Engineer: The target is an EfeO-type cupredoxin-like domain-containing protein from Vibrio: MVNWAKQWAVIALLMASGVAQANIHQWKETEYQTYSDKTHVKFKLINKFSKTAPFYVRIDDKKFPNKLMLSPDQEIELDITFDTPPGITSVKHVCTLMITGEENDYETCTKLTFKRY

The starting antibody Fv, numbered sequentially along its heavy (HC) and light (LC) chains, is: VH: DVQLQESGPSLVKPSQTLSLTCSVTGDSVGIDGWSWIRKFPGNRLEYMGYVDSDGESDYNPSLKSRISITRDTSKNQYYLDLNSVTTEDTATYYCANPDGDYWGQGTLVTVSA VL: DIVLTQSPATLSVTPGNSVSLSCRASQSGPNANHWYQQKSHESPRLLIKAGSKLKSGIPSRFSGSGSGTDFTLSINSVETEDFGMYFCQQEGPDFDTFGGGTKLEIK

Predicted structure:
């Protein structure tokens, strides 16, 4: 059932975002099946903090130095292409770190799995 | 306001190391990330690499064997070292923040015998 | 490795007309495309961040659109001060890259 994959993504987001509700990932899918060496994914990053804040992307150990400035309740769609070589299942952690300028910063991570046939 | 200024030699001989300094005012080098970009004759830009707020560096794969980007938070400076230069490294070198909001004026470095 | 293809390479325009500059990436990255202007003897200047966010102090005749792998910079009613080079930049999963540029010149 197609809705089951979306429900899994919603459940995973809720579990990952339990206490740190200011840094929201909305994914339609987190498990992909592909025949291509490259896989395009999209998700929404949402600022639920009360102030405008910078967000930094990290994919596994790769930190991206550019910041995404989002105002309260602002959404941005991120489009990412991953290499998905044949013969392996690729696992990627897509993380965003929100810098609040206050006592706590918030990082939210989503695990993506790519089954390359 | 953040200001960036490149300094270093304008002429370097082939096979030598090109070393440039970027002096930063109006922000702390230890709090943000900082990058080097160069513009070749013919108006092509190349992103060379950056040093992040943790002091970790990442480099353009085409340069990775001969480039180093480092910083000194006590002097509020960051540096480019490019080893084993050739005439193809002749370019205007810019320091900038990774977001592209602040750029130095650029310094032309000519690699010539 | 990301390849950014900018088109056209040269765009001749009469001031007052509107133009669009294209940037196509071979793959998308975690951040949207950025657009820079570089006039002769000047440093690059950021115009558009994250595909569509106009930088403070940039005239409203500049706008950006697109997402994923296809991005457009639009200039409504080109002025004489707009001549110069325009570069797109894409952050990719591996490393950041610039397009080859579009030269905007007077017709």
């Amino acid at each position: 059932m197609v809705n089951w994959a979306k429900q899994w993504a919603v459940i995973a987001l809720l579990m990952a975002s339990g206490v740190a509700q200011a840094n929201i990932h909305q994914w339609k899918e987190t498990e992909y099946q592909t025949y291509s060496d490259k896989t395009h994914v999209k998700f929404k990053l949402i600022n639920k903090f009360s102030k405008t804040a910078p967000f930094y992307v990290r994919i596994d150990d790769k930190k991206f130095p550019n910041k995404l400035m989002l105002s309260p309740d602002q959404e941005i769609e991120l489009d990412i292409t991953f290499d998905t070589p044949p013969g392996i299942t690729s696992v990627k952690h897509v993380c965003t770190l929100m810098i609040t300028g206050e006592e706590n910063d918030y990082e939210t991570c989503t695990k993506l799995t790519f089954k390359r046939y | 306001d953040v200001q960036l200024q490149e300094s270093g030699p304008s002429l370097v001989k082939p096979s030598q190391t090109l070393s440039l300094t970027c002096s930063v005012t109006g922000d702390s080098v230890g709090i943000d990330g900082w990058s080097w970009i160069r513009k070749f004759p013919g108006n092509r830009l190349e992103y060379m690499g950056y040093v992040d707020s943790d002091g970790e560096s990442d480099y353009n794969p085409s340069l990775k064997s001969r480039i180093s980007i480092t910083r000194d938070t006590s002097k509020n400076q960051y540096y480019l070292d490019l080893n084993s230069v050739t005439t193809e490294d002749t370019a205007t070198y810019y320091c900038a923040n990774p977001d592209g909001d602040y750029w130095g004026q650029g310094t032309l470095v000519t690699v010539s015998a | 490795d990301i390849v950014l293809t900018q088109s056209p390479a040269t765009l001749s325009v009469t001031p007052g007309n509107s133009v669009s500059l294209s940037c196509r990436a071979s793959q998308s990255g975690p951040n949207a495309n950025h657009w820079y202007q570089q006039k002769s003897h000047e440093s690059p200047r950021l115009l558009i961040k994250a595909g569509s966010k106009l930088k403070s102090g940039i005239p409203s005749r500049f706008s950006g659109s697109g997402s994923g792998t296809d991005f457009t910079l639009s200039i409504n009613s080109v002025e004489t001060e707009d001549f110069g080079m325009y570069f797109c930049q894409q952050e990719g999963p591996d490393f950041d890259t610039f397009g080859g540029g579009t030269k905007l010149e007077i017709k």

Analyst: Every structure and outcome here comes from computational prediction, not from an assay.

Engineer: Is predicted binding worse or better with LC G29A?

Analyst: Worse, so the starting design stays as the template. Neither has a reliable pose from which to read contacts. Alanine adds a methyl group to CDR-L1 and may restrict backbone shapes that glycine allows.

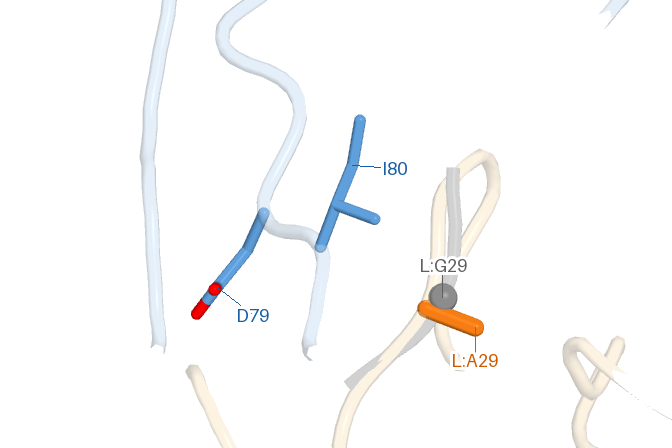
LC G29A with target D79 and I80, with the old side chain gray, the new one orange and target residues blue. The close-ups each come from a single predicted structure, whose polar contacts are dashed; the text counts only contacts that most of the models share.

Engineer: After LC S28P, next door, does modelled binding go down?

Analyst: Yes, it goes down. The pose remains uncertain, but proline removes both a hydroxyl and a backbone NH, which could cost the loop hydrogen bonds.

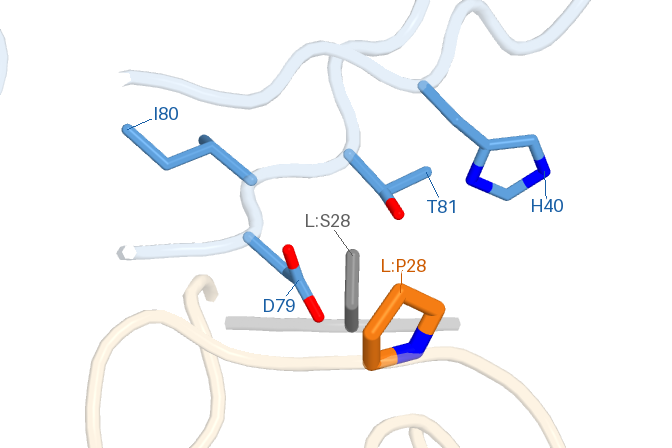
LC S28P with target H40, D79, I80 and T81.

Engineer: Does a candidate with HC D32N and LC G51V gain or lose predicted affinity?

Analyst: It loses affinity in the prediction. CDR-H1 gives up a negative charge while CDR-L2 takes on a branched side chain. No dependable contacts show which matters.

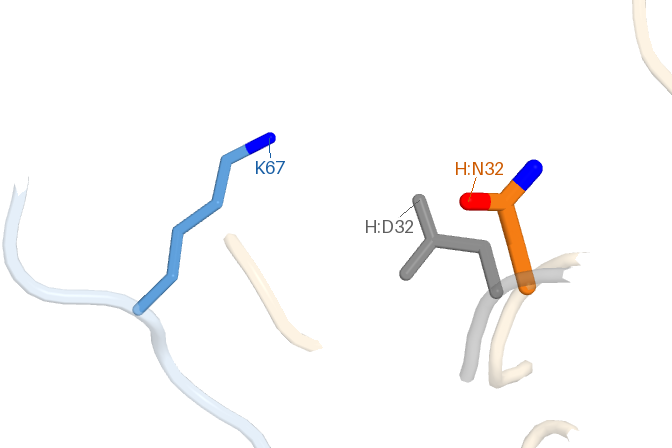
HC D32N with target K67.

Engineer: Claim: HC D99W with LC E91P is predicted to bind about as well as the template. True or false?

Analyst: False; it is expected to bind worse. CDR-H3 and CDR-L3 each lose an acid, for a bulky indole and a rigid proline respectively. Charge or shape could be responsible.

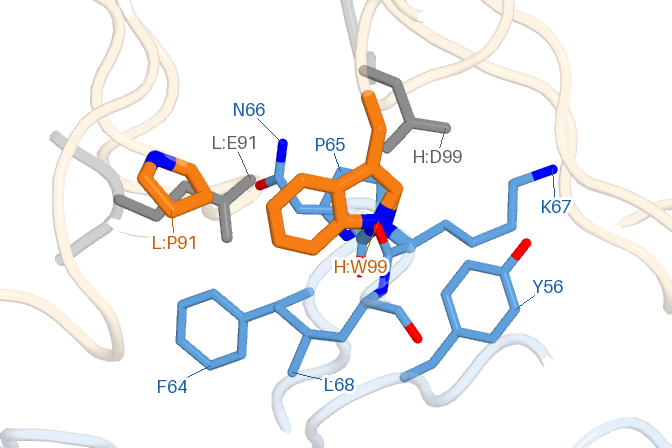
HC D99W and LC E91P with target Y56 and F64 through L68.

Engineer: Briefly: LC F95E and binding?

Analyst: Essentially no predicted effect, and the template stays. Trading an aromatic ring for a carboxylate is drastic, so this CDR-L3 position may contribute little while the pose is unsettled.

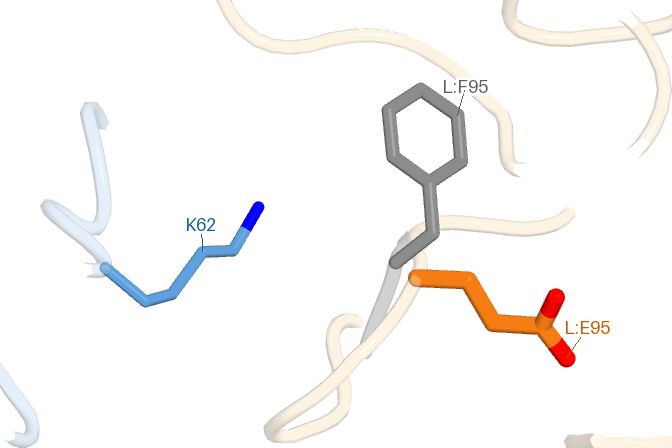
LC F95E with target K62.

Engineer: Is binding worse or better with LC S28F?

Analyst: Worse, as modelled. There are no trustworthy contacts, but phenylalanine and proline both fall short of serine, suggesting that this position prefers something small and polar.

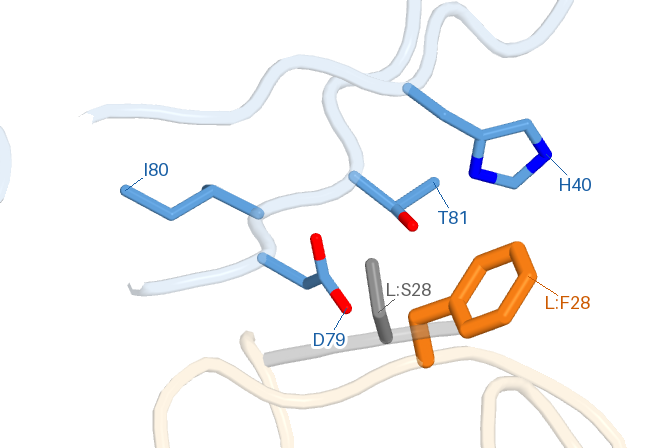
LC S28F with target H40, D79, I80 and T81.

Engineer: After HC P98G with LC G29S, does predicted binding drop?

Analyst: Yes, it drops. CDR-H3 gains backbone freedom while CDR-L1 loses some. That fits a preference for glycine at LC 29, though the pair cannot establish it.

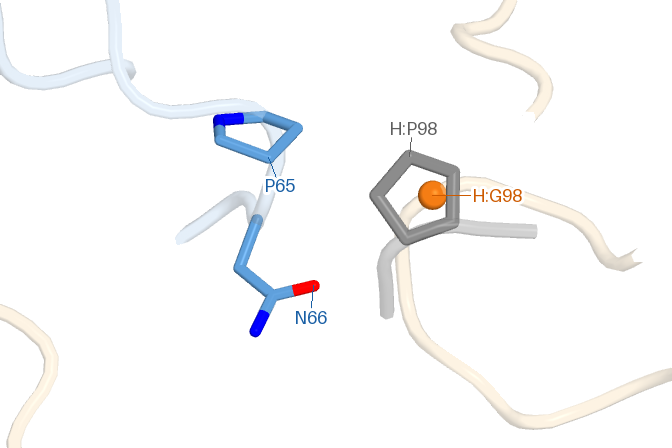
HC P98G with target P65 and N66.

Engineer: Explain whether HC D54N with LC P30L gains or loses affinity against the template.

Analyst: It loses predicted affinity. An acid in CDR-H2 becomes a neutral amide, and a constraining proline in CDR-L1 becomes a larger, more mobile leucine. Without a settled pose, the cause stays open.

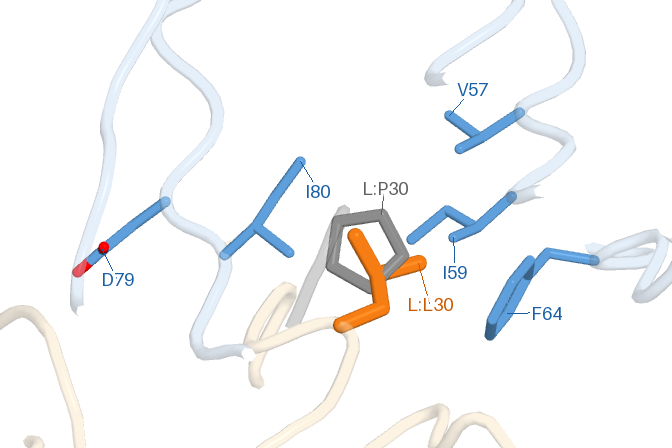
LC P30L with target V57, I59, F64, D79 and I80.

Engineer: True or false: HC D99H with LC G92L roughly matches the template in computed binding?

Analyst: False; it comes out worse. An imidazole replaces the CDR-H3 carboxylate, and leucine adds bulk to CDR-L3. Either could hurt, and contacts cannot distinguish them.

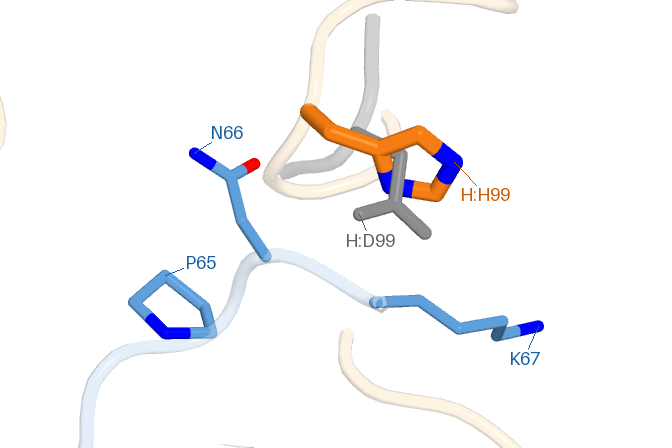
HC D99H with target P65, N66 and K67.

Engineer: Briefly: HC P98F and binding?

Analyst: The mutation is predicted to impair it. The docking is still unresolved, but both glycine and phenylalanine here appear in poorer candidates, so proline may help shape CDR-H3.

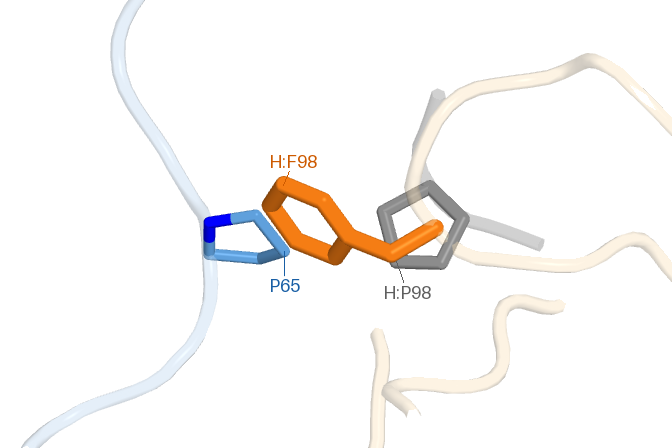
HC P98F with target P65, the old binder laid onto the new pose.

Engineer: Is modelled binding worse or better with HC D99Y plus LC F95P?

Analyst: Worse. CDR-H3 exchanges its acid for an aromatic ring, while proline constrains CDR-L3. No reliable pose shows what either does at the target.

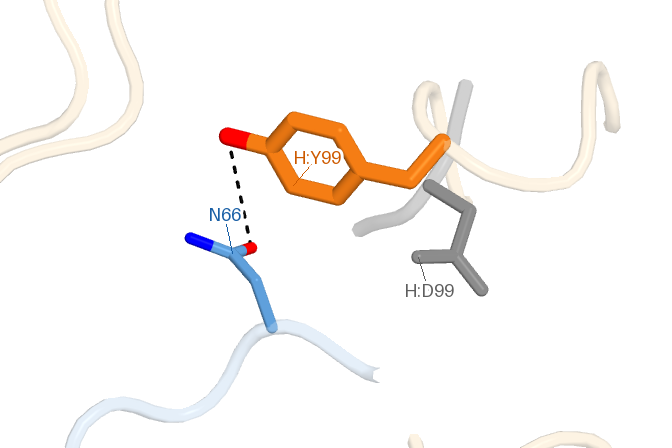
HC D99Y with target N66, the old binder laid onto the new pose.

Engineer: After LC Q27T, does predicted binding go down?

Analyst: No, it stays about level, and the mutation is not kept. This CDR-L1 position seems to tolerate a shorter, branched side chain that remains polar.

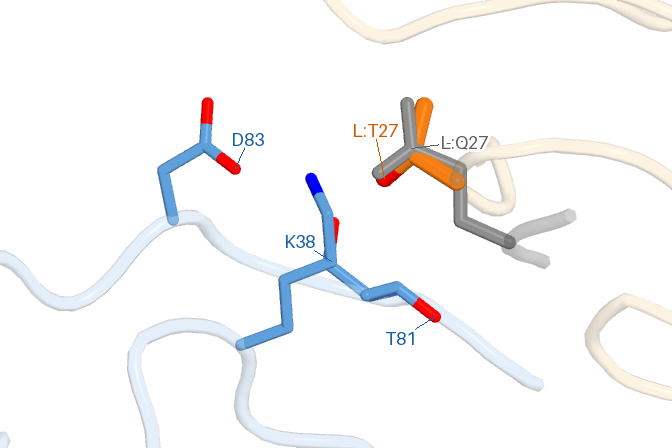
LC Q27T with target K38, T81 and D83.

Engineer: Does HC D99Y alone gain or lose affinity?

Analyst: It loses computed affinity. Tyrosine is therefore unfavorable even without LC F95P. Together with the tryptophan and histidine candidates, this suggests that HC 99 prefers an acid or has little room for a ring.

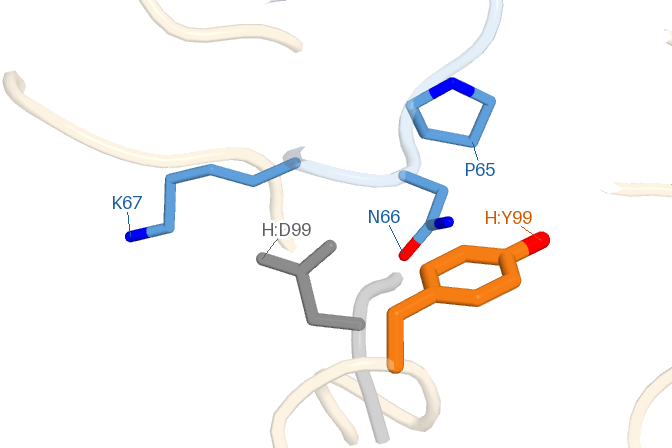
HC D99Y with target P65, N66 and K67.

Engineer: Claim: HC Y50H with LC G29T is expected to bind about as well as the template. True or false?

Analyst: False; predicted binding is worse. CDR-H2 gets a smaller ring, and CDR-L1 again loses its glycine. With no clear pose, neither can be singled out. The template is still the starting design.

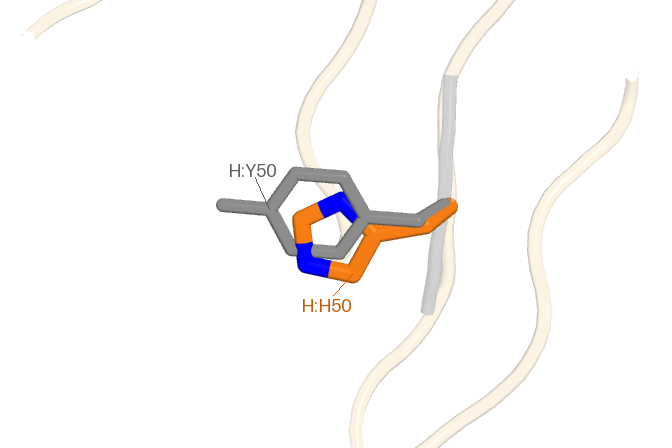
HC Y50H, the old binder laid onto the new pose, with no target residue close enough to draw.

Engineer: Briefly: HC D99E and binding?

Analyst: It improves predicted binding and becomes the template. Where there was no dependable pose, HC E99 now rests against target N66 and K67 and hydrogen-bonds to the K67 backbone. Glutamate keeps the charge and adds a methylene, so the extra reach may help the acid find its partner in this setting.

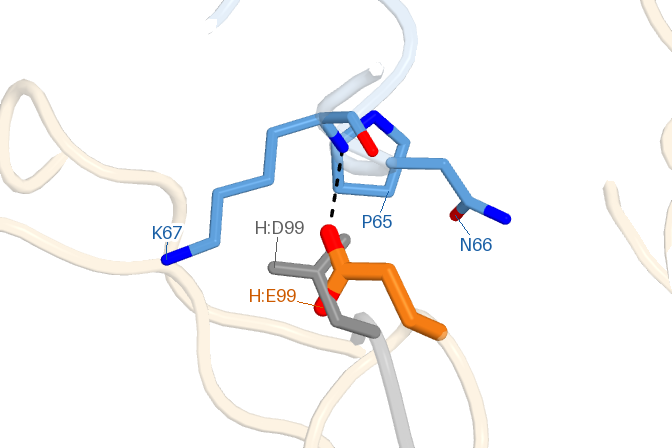
HC D99E with target P65, N66 and K67.

Engineer: Is binding worse or better with LC S28T and LC A32F?

Analyst: Far better in the prediction, and both join the template. LC S28 hydrogen-bonds to the backbone and side chain of target T81. Threonine keeps the backbone bond, bonds to target D83, and sits against target K38, T81 and D83. LC A32 has no steady contact, whereas phenylalanine reaches target V57, F64 and N66, plausibly covering a largely hydrophobic patch.

Nearby, LC G29 and N31 gain backbone-to-backbone hydrogen bonds with target T81 and D79 respectively, aligning CDR-L1 along a target strand, and LC N31 also leans on D79. Meanwhile LC P30 loses contact with target V57, LC E91 with target F64, and LC D94 loses its backbone hydrogen bond to target K62. The gain belongs to the pair, since neither mutation appears alone.

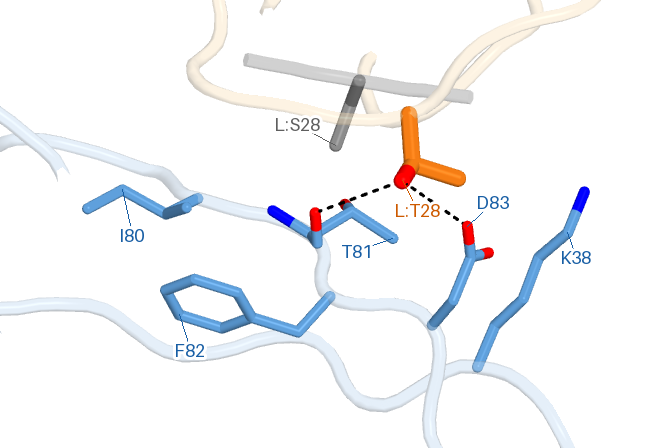
LC S28T with target K38, I80, T81, F82 and D83.

Engineer: After HC G33A with LC F32D, does modelled binding go down?

Analyst: Yes, sharply, so the template stays. The candidate no longer has a reliable pose. Aspartate replaces the ring lying against target V57, F64 and N66, and a charge probably suits that greasy surface poorly. HC G33, in CDR-H1, has no steady contact to lose, but alanine there could also contribute.

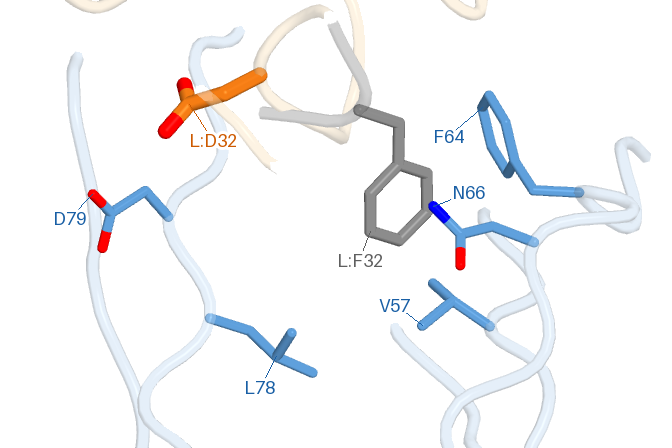
LC F32D with target V57, F64, N66, L78 and D79, the variant laid onto the earlier design's pose.

Engineer: Explain whether HC G33F with HC E99D gains or loses affinity.

Analyst: It gains predicted affinity and becomes the template. Where glycine makes no lasting contact, HC F33 nestles against target Y56, K63, F64 and P65, whose rings and lysine methylenes suit an aromatic partner. HC 99 returns to aspartate, keeps its contact and backbone hydrogen bond with target K67, and also touches N66, so the longer acid seems unnecessary here.

Elsewhere, HC D52 gains a salt bridge with target K63, LC P30 meets target I80, and framework residue LC K49 hydrogen-bonds to the target K67 backbone. HC P98 parts from target P65, and LC P93 from target F64. The new ring is a plausible source of the gain, but no candidate isolates it.

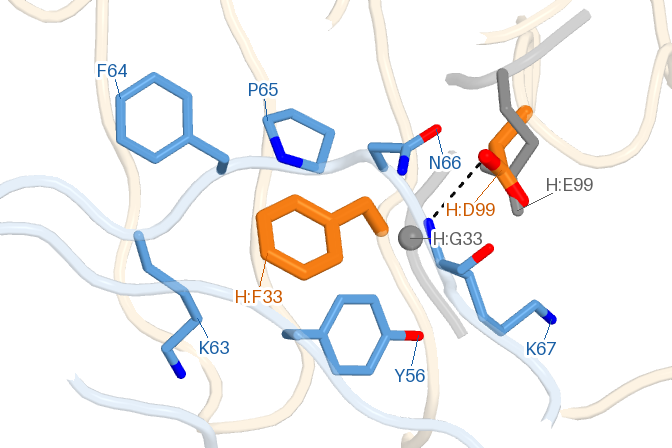
HC E99D and HC G33F with target Y56 and K63 through K67.

Engineer: Which design is best overall?

Analyst: The one carrying HC G33F, LC S28T and LC A32F, predicted to bind far better than the start and with a confident interface: VH: DVQLQESGPSLVKPSQTLSLTCSVTGDSVGIDFWSWIRKFPGNRLEYMGYVDSDGESDYNPSLKSRISITRDTSKNQYYLDLNSVTTEDTATYYCANPDGDYWGQGTLVTVSA VL: DIVLTQSPATLSVTPGNSVSLSCRASQTGPNFNHWYQQKSHESPRLLIKAGSKLKSGIPSRFSGSGSGTDFTLSINSVETEDFGMYFCQQEGPDFDTFGGGTKLEIK

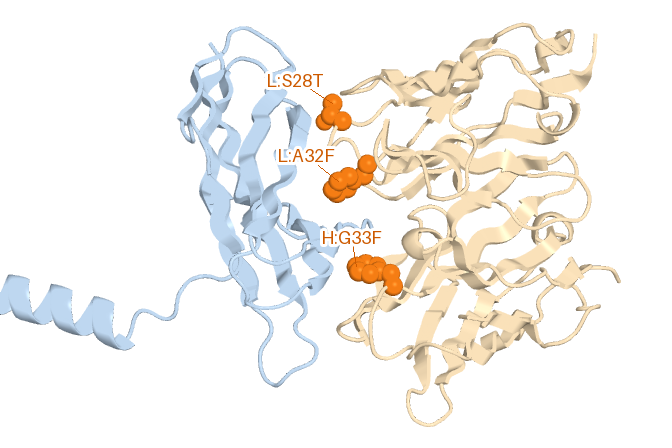
The final complex, target pale blue and binder pale orange, with side chains that differ from the start as orange spheres.

Engineer: What does this target want from a binder?

Analyst: The predictions favor aromatic rings at HC 33 and LC 32 around target F64, with LC P30 against target I59, F64 and I80. Along the target strand from D79 to D83, they favor a small hydroxyl side chain at LC 28, glycine at LC 29, and backbone pairing through LC 29 and 31.

They also favor acids facing the target's lysine-rich loop: HC D58 and LC D96 for K62, HC D52 and D54 for K63, and HC D32 for K67. An acid at HC 99, along with LC E91 and HC Y50, hydrogen-bonds to that loop's backbone.

Single mutations argue against proline or phenylalanine at LC 28, alanine at LC 29, phenylalanine at HC 98 and tyrosine at HC 99, though all lack a reliable pose. Paired mutations suggest, less directly, that a design should avoid neutralizing the interface acids or placing a negative charge at LC 32.